The target is a bacterial thioesterase.

Target sequence: MAKIAIRGYHLDAYQHVNNARYLEFLEEARWQYFDNISNAAYQELGISFFIVNININYRLPATLGDVIEIKTEVGKIGNTSMTFNQKIVLDGTDKLICDAAITFVILDQKTEKPIKIDDKVKSLLLKEIAK

Starting binder: GPSKEEYEEKKKEVREVIERAIEILENKKATKEELRKVINELEELADFFEGRDKKIIKLAIKLLISLYEEIIKQ

Here is the predicted structure of the unmutated complex.
């Protein structure tokens, strides 16, 4: 799980975490979740993950000195897309600061076109998970 | 928490179950029941783990459930 201490450089003029910073926190948490798989997919498997939608909700502001925790879970895996559900809570509590649904497609790097998440793609991803 | 040796043994069990799942996918000889069994085994193993390792196992489970659902619709 990713934890971040809120510092002055995270804040906007109103002394709250800038909305764009939350997207950066969510992205870092996804990299920590998928580090091995994302790198292998890009470099060895000839595929890449491409975000096609972010639904984000700002529930409570984070402020200076807060410690936040980012939780990442796999959601639905469809025929052509994958969804990841993320939420940010105040560390040590259930206070929800932010939640988001992130939708990815898988691109073939050579054609640059989306591909189906079929048996072959699933097998490749499973092989990376098993390493 | 678990010992280092116990943790590594459980990770090995996960790898073995996932490898059986890959064989099912590549050989196309297995029944729906065999795939369901592998999914159930991974779900039980996932309970041992926390954090990133648990989440990675849950990704594997979601991939297999997606496959299972496609098969039962055919």
């Amino acid at each position: 799980m990713a934890k971040i201490a809120i510092r002055g450089y995270h804040l906007d003029a109103y002394q709250h975490v800038n909305n764009a910073r939350y997207l950066e926190f969510l992205e870092e948490a996804r990299w920590q979740y998928f580090d091995n798989i994302s790198n292998a997919a890009y470099q060895e498997l000839g595929i890449s993950f491409f975000i096609v939608n972010i639904n984000i909700n700002y529930r409570l502001p984070a402020t200076l000195g807060d410690v936040i925790e980012i939780k990442t879970e796999v959601g639905k895996i469809g025929n052509t897309s994958m969804t990841f559900n993320q939420k940010i809570v105040l560390d040590g509590t259930d206070k929800l600061i932010c939640d988001a649904a992130i939708t990815f497609v898988i691109l073939d790097q050579k054609t640059e076109k989306p591909i189906k998440i079929d048996d072959k793609v699933k097998s490749l991803l499973l092989k990376e998970i098993a390493k | 928490g678990p010992s280092k040796e116990e943790y590594e043994e459980k990770k090995k069990e996960v790898r073995e179950v996932i490898e059986r799942a890959i064989e099912i996918l590549e050989n196309k000889k297995a029944t729906k029941e065999e795939l369901r069994k592998v999914i159930n085994e991974l779900e039980e193993l996932a309970d041992f783990f926390e954090g990133r390792d648990k989440k990675i196992i849950k990704l594997a489970i979601k991939l297999l459930i997606s496959l299972y659902e496609e098969i039962i619709k055919q």

All structures and effects here are computed by a prediction model, and real binding may differ.

What does A60M do to the starting binder, our first template? Ala60, on the binder's third helix, rests against the target's Ile129.

Prediction: Computed binding goes down sharply, and the model cannot place the candidate with confidence. There is probably too little room for methionine here.

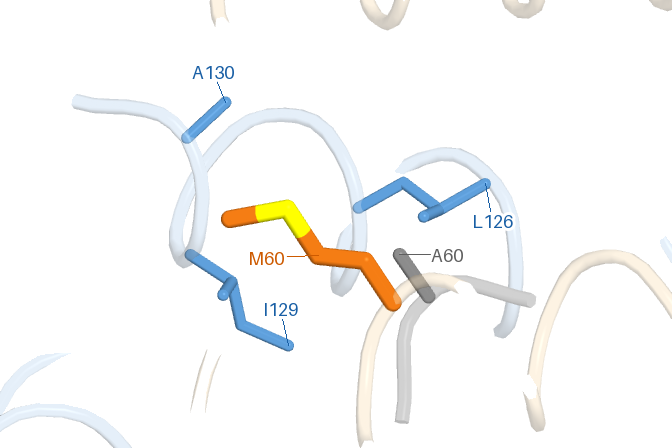
A60M near the target's Leu126, Ile129 and Ala130, with the old side chain in gray, the new one in orange and target residues in blue. Only one of the repeated predictions is pictured each time, with dashes for its possible hydrogen bonds; the description keeps to bonds found in a majority of the models.

What about K55Q and I56L together? On the same helix, Lys55 lies against the target's Tyr33 and hydrogen-bonds to it through its own backbone, while Ile56 touches the target's Ile129.

Prediction: This candidate comes out far ahead and becomes the template. Gln55 touches the target's Tyr33, Thr72 and Glu73 and hydrogen-bonds to the backbone of Val74, while Leu56 meets Phe34 and Ile37. The binder's Arg52 also engages Tyr33. This end of the helix seems better seated, though neither mutation can be credited alone.

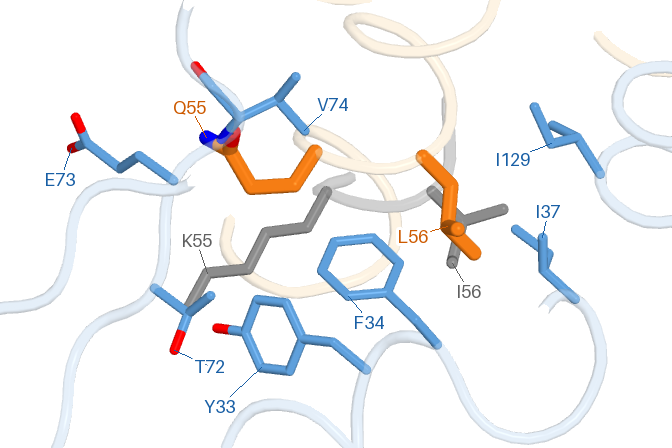
K55Q and I56L with the target's Tyr33, Phe34, Ile37 and Val74.

How does Q55E fare? It puts a negative charge on the side chain that lies along the target's Tyr33, Thr72 and Glu73 and bonds to Val74.

Prediction: Computed binding is about level, so Gln55 stays. Glutamate has nearly the same shape and keeps those contacts, which may be why its closeness to the target's negative Glu73 is tolerated.

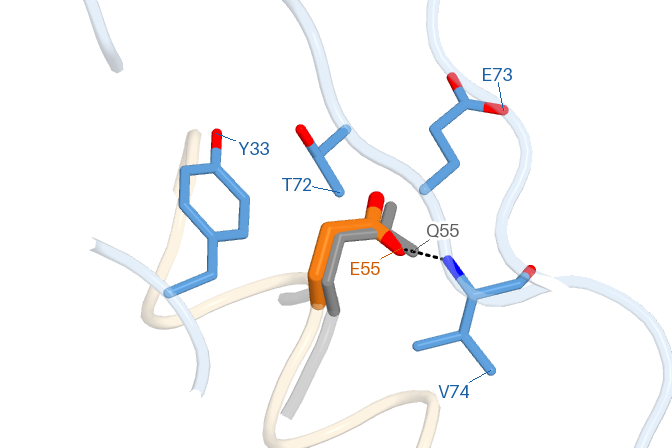
Q55E beside the target's Tyr33, Thr72, Glu73 and Val74.

What happens with R15I, on the binder's first helix? Arg15 leans on the target's Ala130 and hydrogen-bonds to its backbone.

Prediction: A large loss, with no reliable bound arrangement. Isoleucine is shorter, branched and unable to hydrogen-bond through its side chain, so it may be a poor match for the end of this target helix.

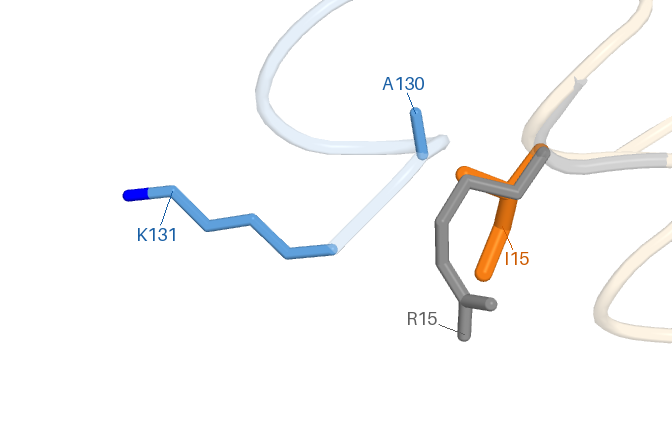
R15I overlaid on the template's pose, near the target's Ala130 and Lys131.

What is the effect of L67E? Leu67, on the third helix, only grazes the target's Asp119 and Lys122.

Prediction: The candidate is predicted to bind better and is the new template. Glu67 forms a salt bridge with the target's Lys122, although it also sits near the negative Asp119. A charged side chain probably suits this charged patch better than a greasy one.

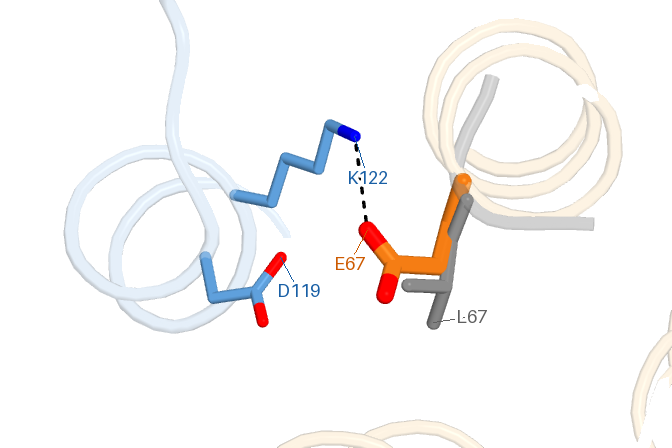
L67E next to the target's Asp119 and Lys122.

How does L63R compare, one helical turn away? Leu63 nestles against the target's Lys122, Leu125 and Leu126.

Prediction: It falls far behind, and its position on the target becomes uncertain. Arginine likely pushes a positive charge into a largely nonpolar spot, beside a target lysine of the same sign.

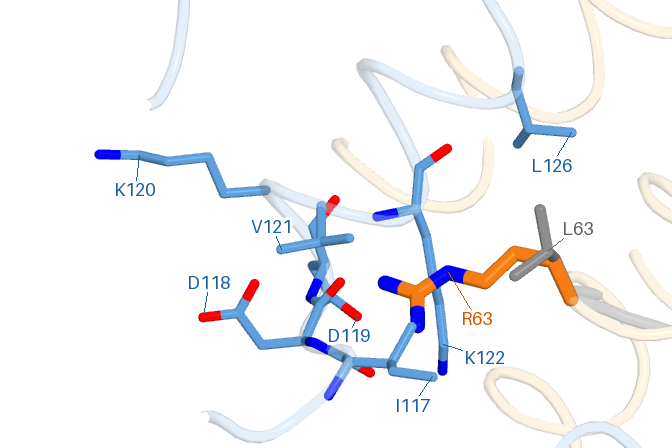
L63R overlaid on the template's pose, with the target's Asp119, Lys122 and Leu126.

What if R52Y and A60W bring in two aromatic rings? Arg52, on the third helix, lies against the target's Tyr33 and hydrogen-bonds to Asn36 and the backbones of Gln32 and Tyr33. Ala60 touches the target's Ile129.

Prediction: The pair is expected to hurt badly, and no convincing complex emerges. Tryptophan may crowd position 60, as methionine seemed to, and tyrosine is unlikely to reproduce arginine's bonds. Either or both could be responsible.

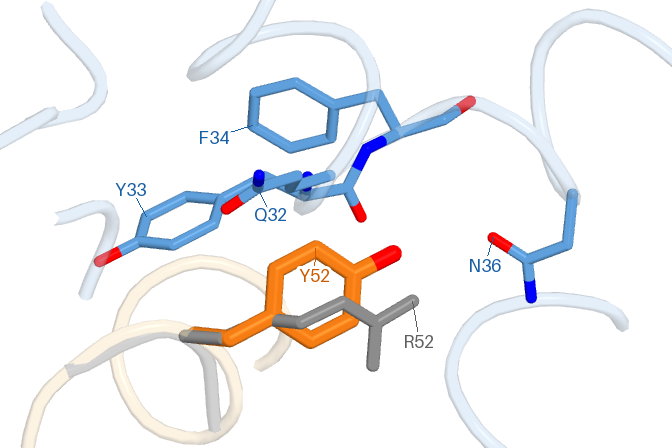
R52Y overlaid on the template's pose, near the target's Gln32, Tyr33 and Asn36.

Does E26D make a difference? From the first helix, Glu26 hydrogen-bonds to the target's Ser123 and forms a salt bridge with Lys127.

Prediction: Computed binding hardly moves, and the template stands. The shorter aspartate keeps the bond to Ser123 but loses the bridge, suggesting that this charge pair adds little.

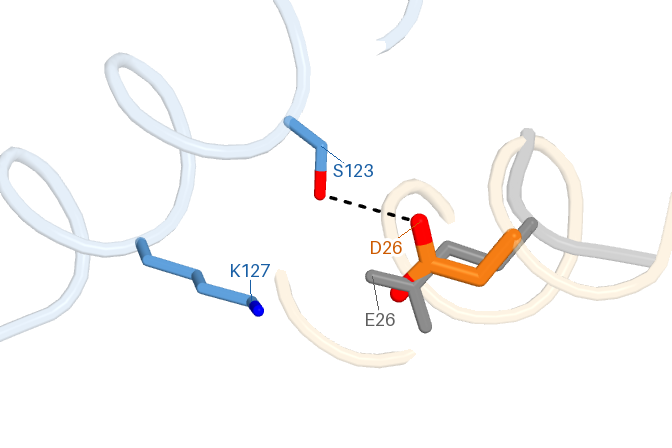
E26D with the target's Ser123 and Lys127.

And E70A, near the end of the third helix? In the template, Glu70 pairs with Lys116 on a target loop.

Prediction: There is no clear change, and Glu70 is kept. Ala70 makes no lasting contact with the target, so this bridge also looks dispensable, perhaps because water competes for charges at the edge of an interface.

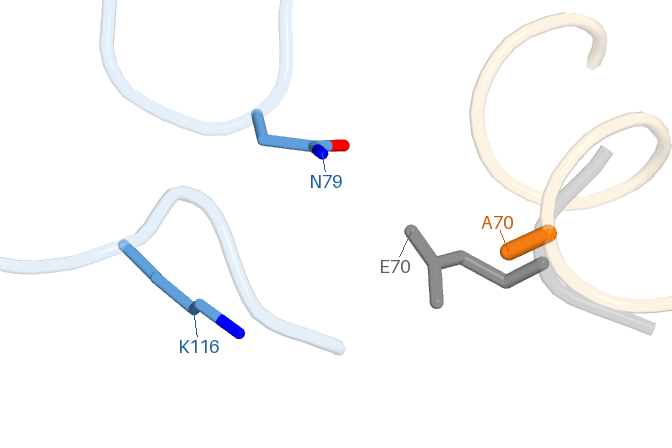
E70A near the target's Asn79 and Lys116.

What comes of combining I22V and S66H? Ile22, on the first helix, touches the target's Leu126 and Lys127, while Ser66, on the third, hydrogen-bonds to Lys122.

Prediction: The candidate ties with the template and is set aside. Val22 keeps both neighbors, and His66 holds on to Lys122 while adding hydrogen bonds to the target's Asn79 and Gly78 backbone. The binder's Leu59 and Lys62 give up contacts nearby, which may offset the additions.

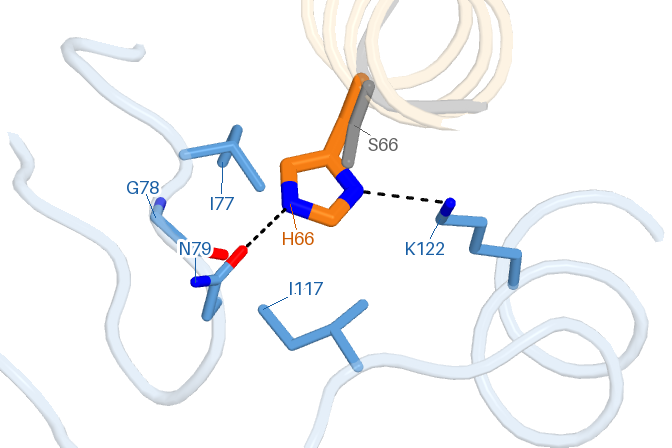
S66H with the target's Gly78, Asn79 and Lys122.

How does a ring fare at position 55, with Q55F? Gln55 touches the target's Tyr33, Thr72 and Glu73 and bonds to the backbone of Val74.

Prediction: Computed binding stays about the same, so glutamine remains. Phe55 loses the hydrogen bond but covers the same residues and reaches the target's Phe84, while the binder's Leu56 and Leu59 shift their contacts. Nonpolar contact can apparently stand in for the bond.

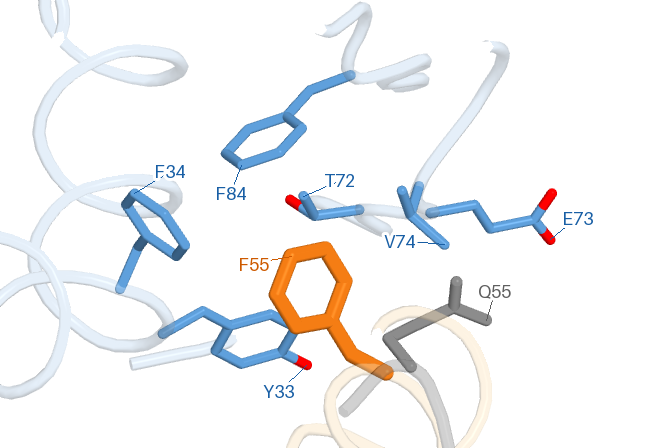
Q55F among the target's Tyr33, Thr72, Glu73, Val74 and Phe84.

What does reversing a charge with E67R do? Glu67 bridges to the target's Lys122, with Asp119 close by.

Prediction: Neither a gain nor a loss, and Glu67 stays. Arg67 lies against both target residues and makes its salt bridge with Asp119 instead. The patch offers a partner for either sign, which would explain why both charges serve about equally.

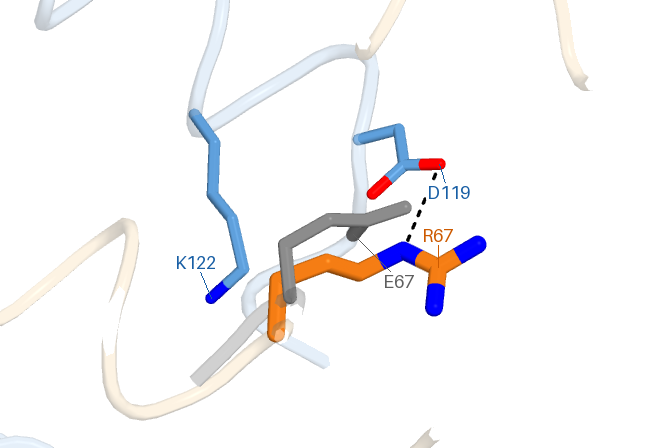
E67R beside the target's Asp119 and Lys122.

Where do R15F and L56V lead? In the current template, Arg15 touches the target's Ala130, and Leu56 sits against Phe34 and Ile129.

Prediction: The candidate is predicted to bind worse and is dropped. Both new side chains keep those partners, while contacts elsewhere reshuffle, including a lost hydrogen bond from the binder's Lys62 to the target's Gly75. The contacts give no clear explanation, and either mutation could be the cause.

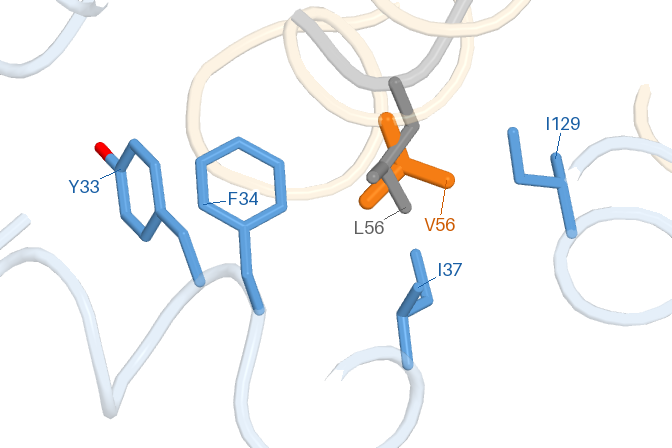
L56V near the target's Tyr33, Phe34, Ile37 and Ile129.

What about I18V with L25I, both on the first helix? Ile18 meets the target's Leu126, Ile129 and Ala130, and Leu25 touches Lys122.

Prediction: The result is roughly even, leaving the template unchanged. Val18 no longer reaches Ile129, and Ile25 turns to the target's Asp119. This face of the binder seems to accept modest swaps among nonpolar side chains.

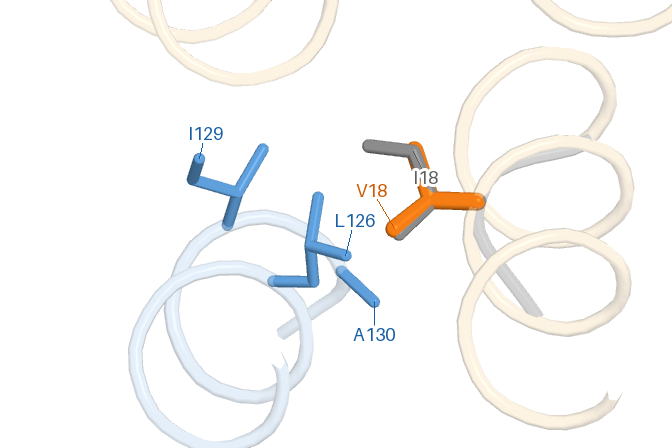
I18V against the target's Leu126, Ile129 and Ala130.

How do L59P and K62R play out in the middle of the third helix? Leu59 contacts the target's Val74, Ile77 and Ile129. Lys62 runs along Val74, Gly75 and Ile77, hydrogen-bonding to the Gly75 backbone.

Prediction: Computed binding drops steeply. Pro59 retains only Val74, while Arg62 keeps the lysine's neighbors and bonds to the Val74 backbone instead. Proline is the likelier cause, since it covers less surface and tends to disrupt helices, but the two were not tried separately.

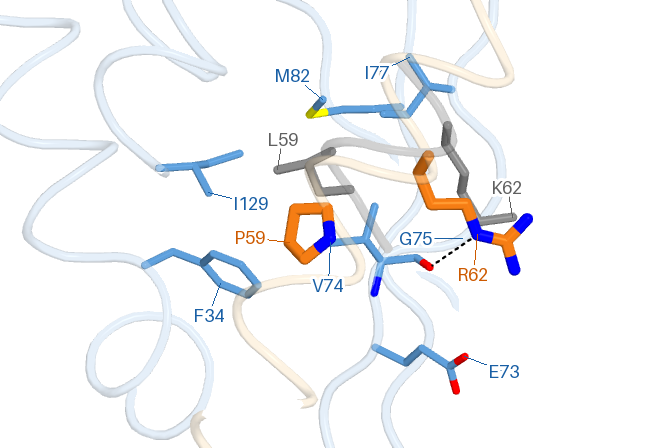
L59P and K62R with the target's Val74, Gly75, Ile77 and Ile129.

What is the outcome of L25H plus R52W? Leu25 touches the target's Lys122, and Arg52 makes its hydrogen bonds to Gln32, Tyr33 and Asn36.

Prediction: This pair comes out well behind, by a large margin. His25 bonds to the backbone of the target's Asp119 and touches Lys122 and Ser123. Trp52 rests on the target's Tyr33 and Thr72 with none of arginine's hydrogen bonds. Their loss is a plausible reason, though histidine may contribute.

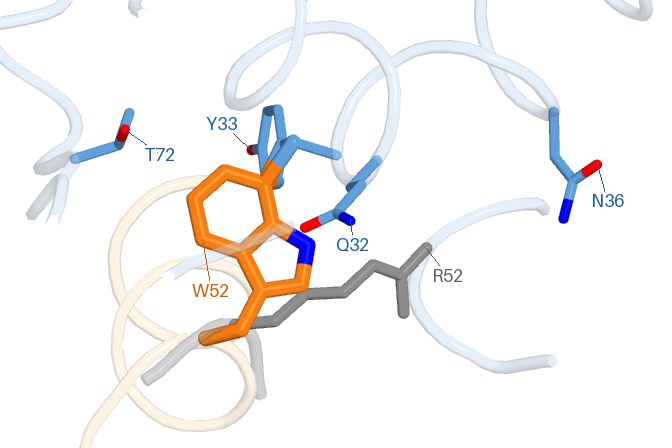
R52W near the target's Gln32, Tyr33, Asn36 and Thr72.

What does R52V do by itself? It puts a small nonpolar side chain where arginine meets the target's Gln32, Tyr33 and Asn36.

Prediction: A plain loss, so Arg52 stays. Val52 still touches Tyr33 but makes no hydrogen bonds to the target. With just one mutation, this is more direct evidence that arginine's polar contacts matter, and it fits the candidates carrying tyrosine or tryptophan here.

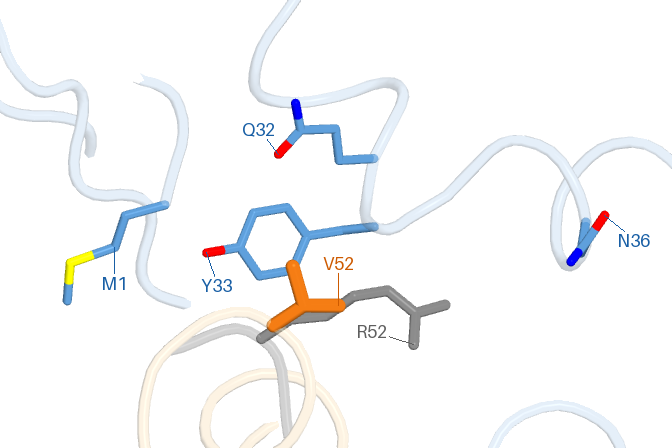
R52V with the target's Gln32, Tyr33 and Asn36.

How does L59Q turn out? It swaps in a polar side chain of similar size where leucine meets the target's Val74, Ile77 and Ile129.

Prediction: The candidate is expected to bind much worse and is not kept. Gln59 hydrogen-bonds to the target's Tyr33 and still touches Val74, but leaves both isoleucines, as proline did. The new bond probably cannot repay the lost hydrophobic contact.

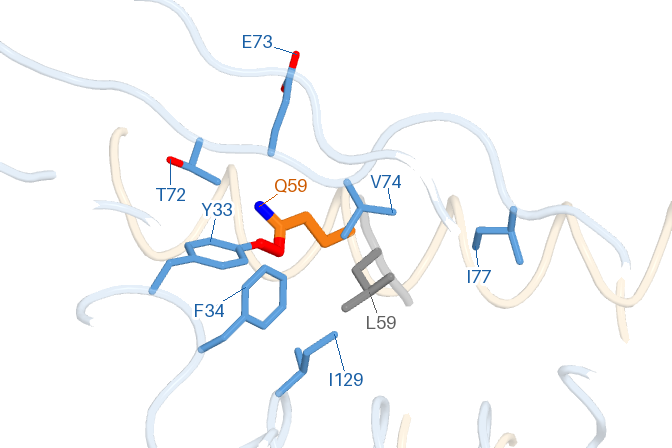
L59Q among the target's Tyr33, Val74, Ile77 and Ile129.

The best design overall carries K55Q, I56L and L67E. It is predicted to bind far better than the starting binder, with a confidently modelled interface.

Final binder: GPSKEEYEEKKKEVREVIERAIEILENKKATKEELRKVINELEELADFFEGRDKQLIKLAIKLLISEYEEIIKQ

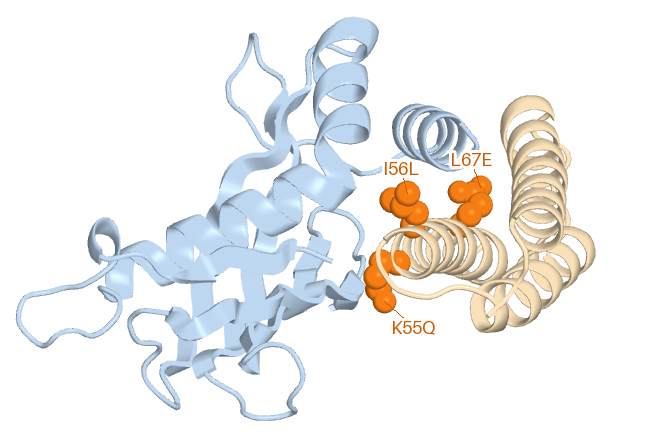
The final complex, with the target in pale blue, the binder in pale orange and the side chains that differ from the start as orange spheres.

For this target, the predictions favor a hydrophobic center on the binder's third helix: Leu59 against the target's Val74, Ile77 and Ile129, Leu63 against Leu125 and Leu126, and a small alanine at 60. Leu56, facing the target's Phe34 and Ile129, belongs to the favored pairing with Gln55, where glutamate or phenylalanine does about as well as glutamine.

Around that center, they favor Arg52 for its hydrogen bonds to the target's Gln32, Tyr33 and Asn36, Arg15 beside the target's Ala130, and a charge of either sign at binder position 67, facing Asp119 and Lys122. Binder positions 18, 22 and 25 tolerate the conservative nonpolar swaps tried, and the salt bridges from Glu26 and Glu70 appear optional. The changes to avoid, by these predictions, are bulk at 60, a polar residue or probably proline at 59, a positive charge at 63, and nonpolar replacements for Arg15 or Arg52.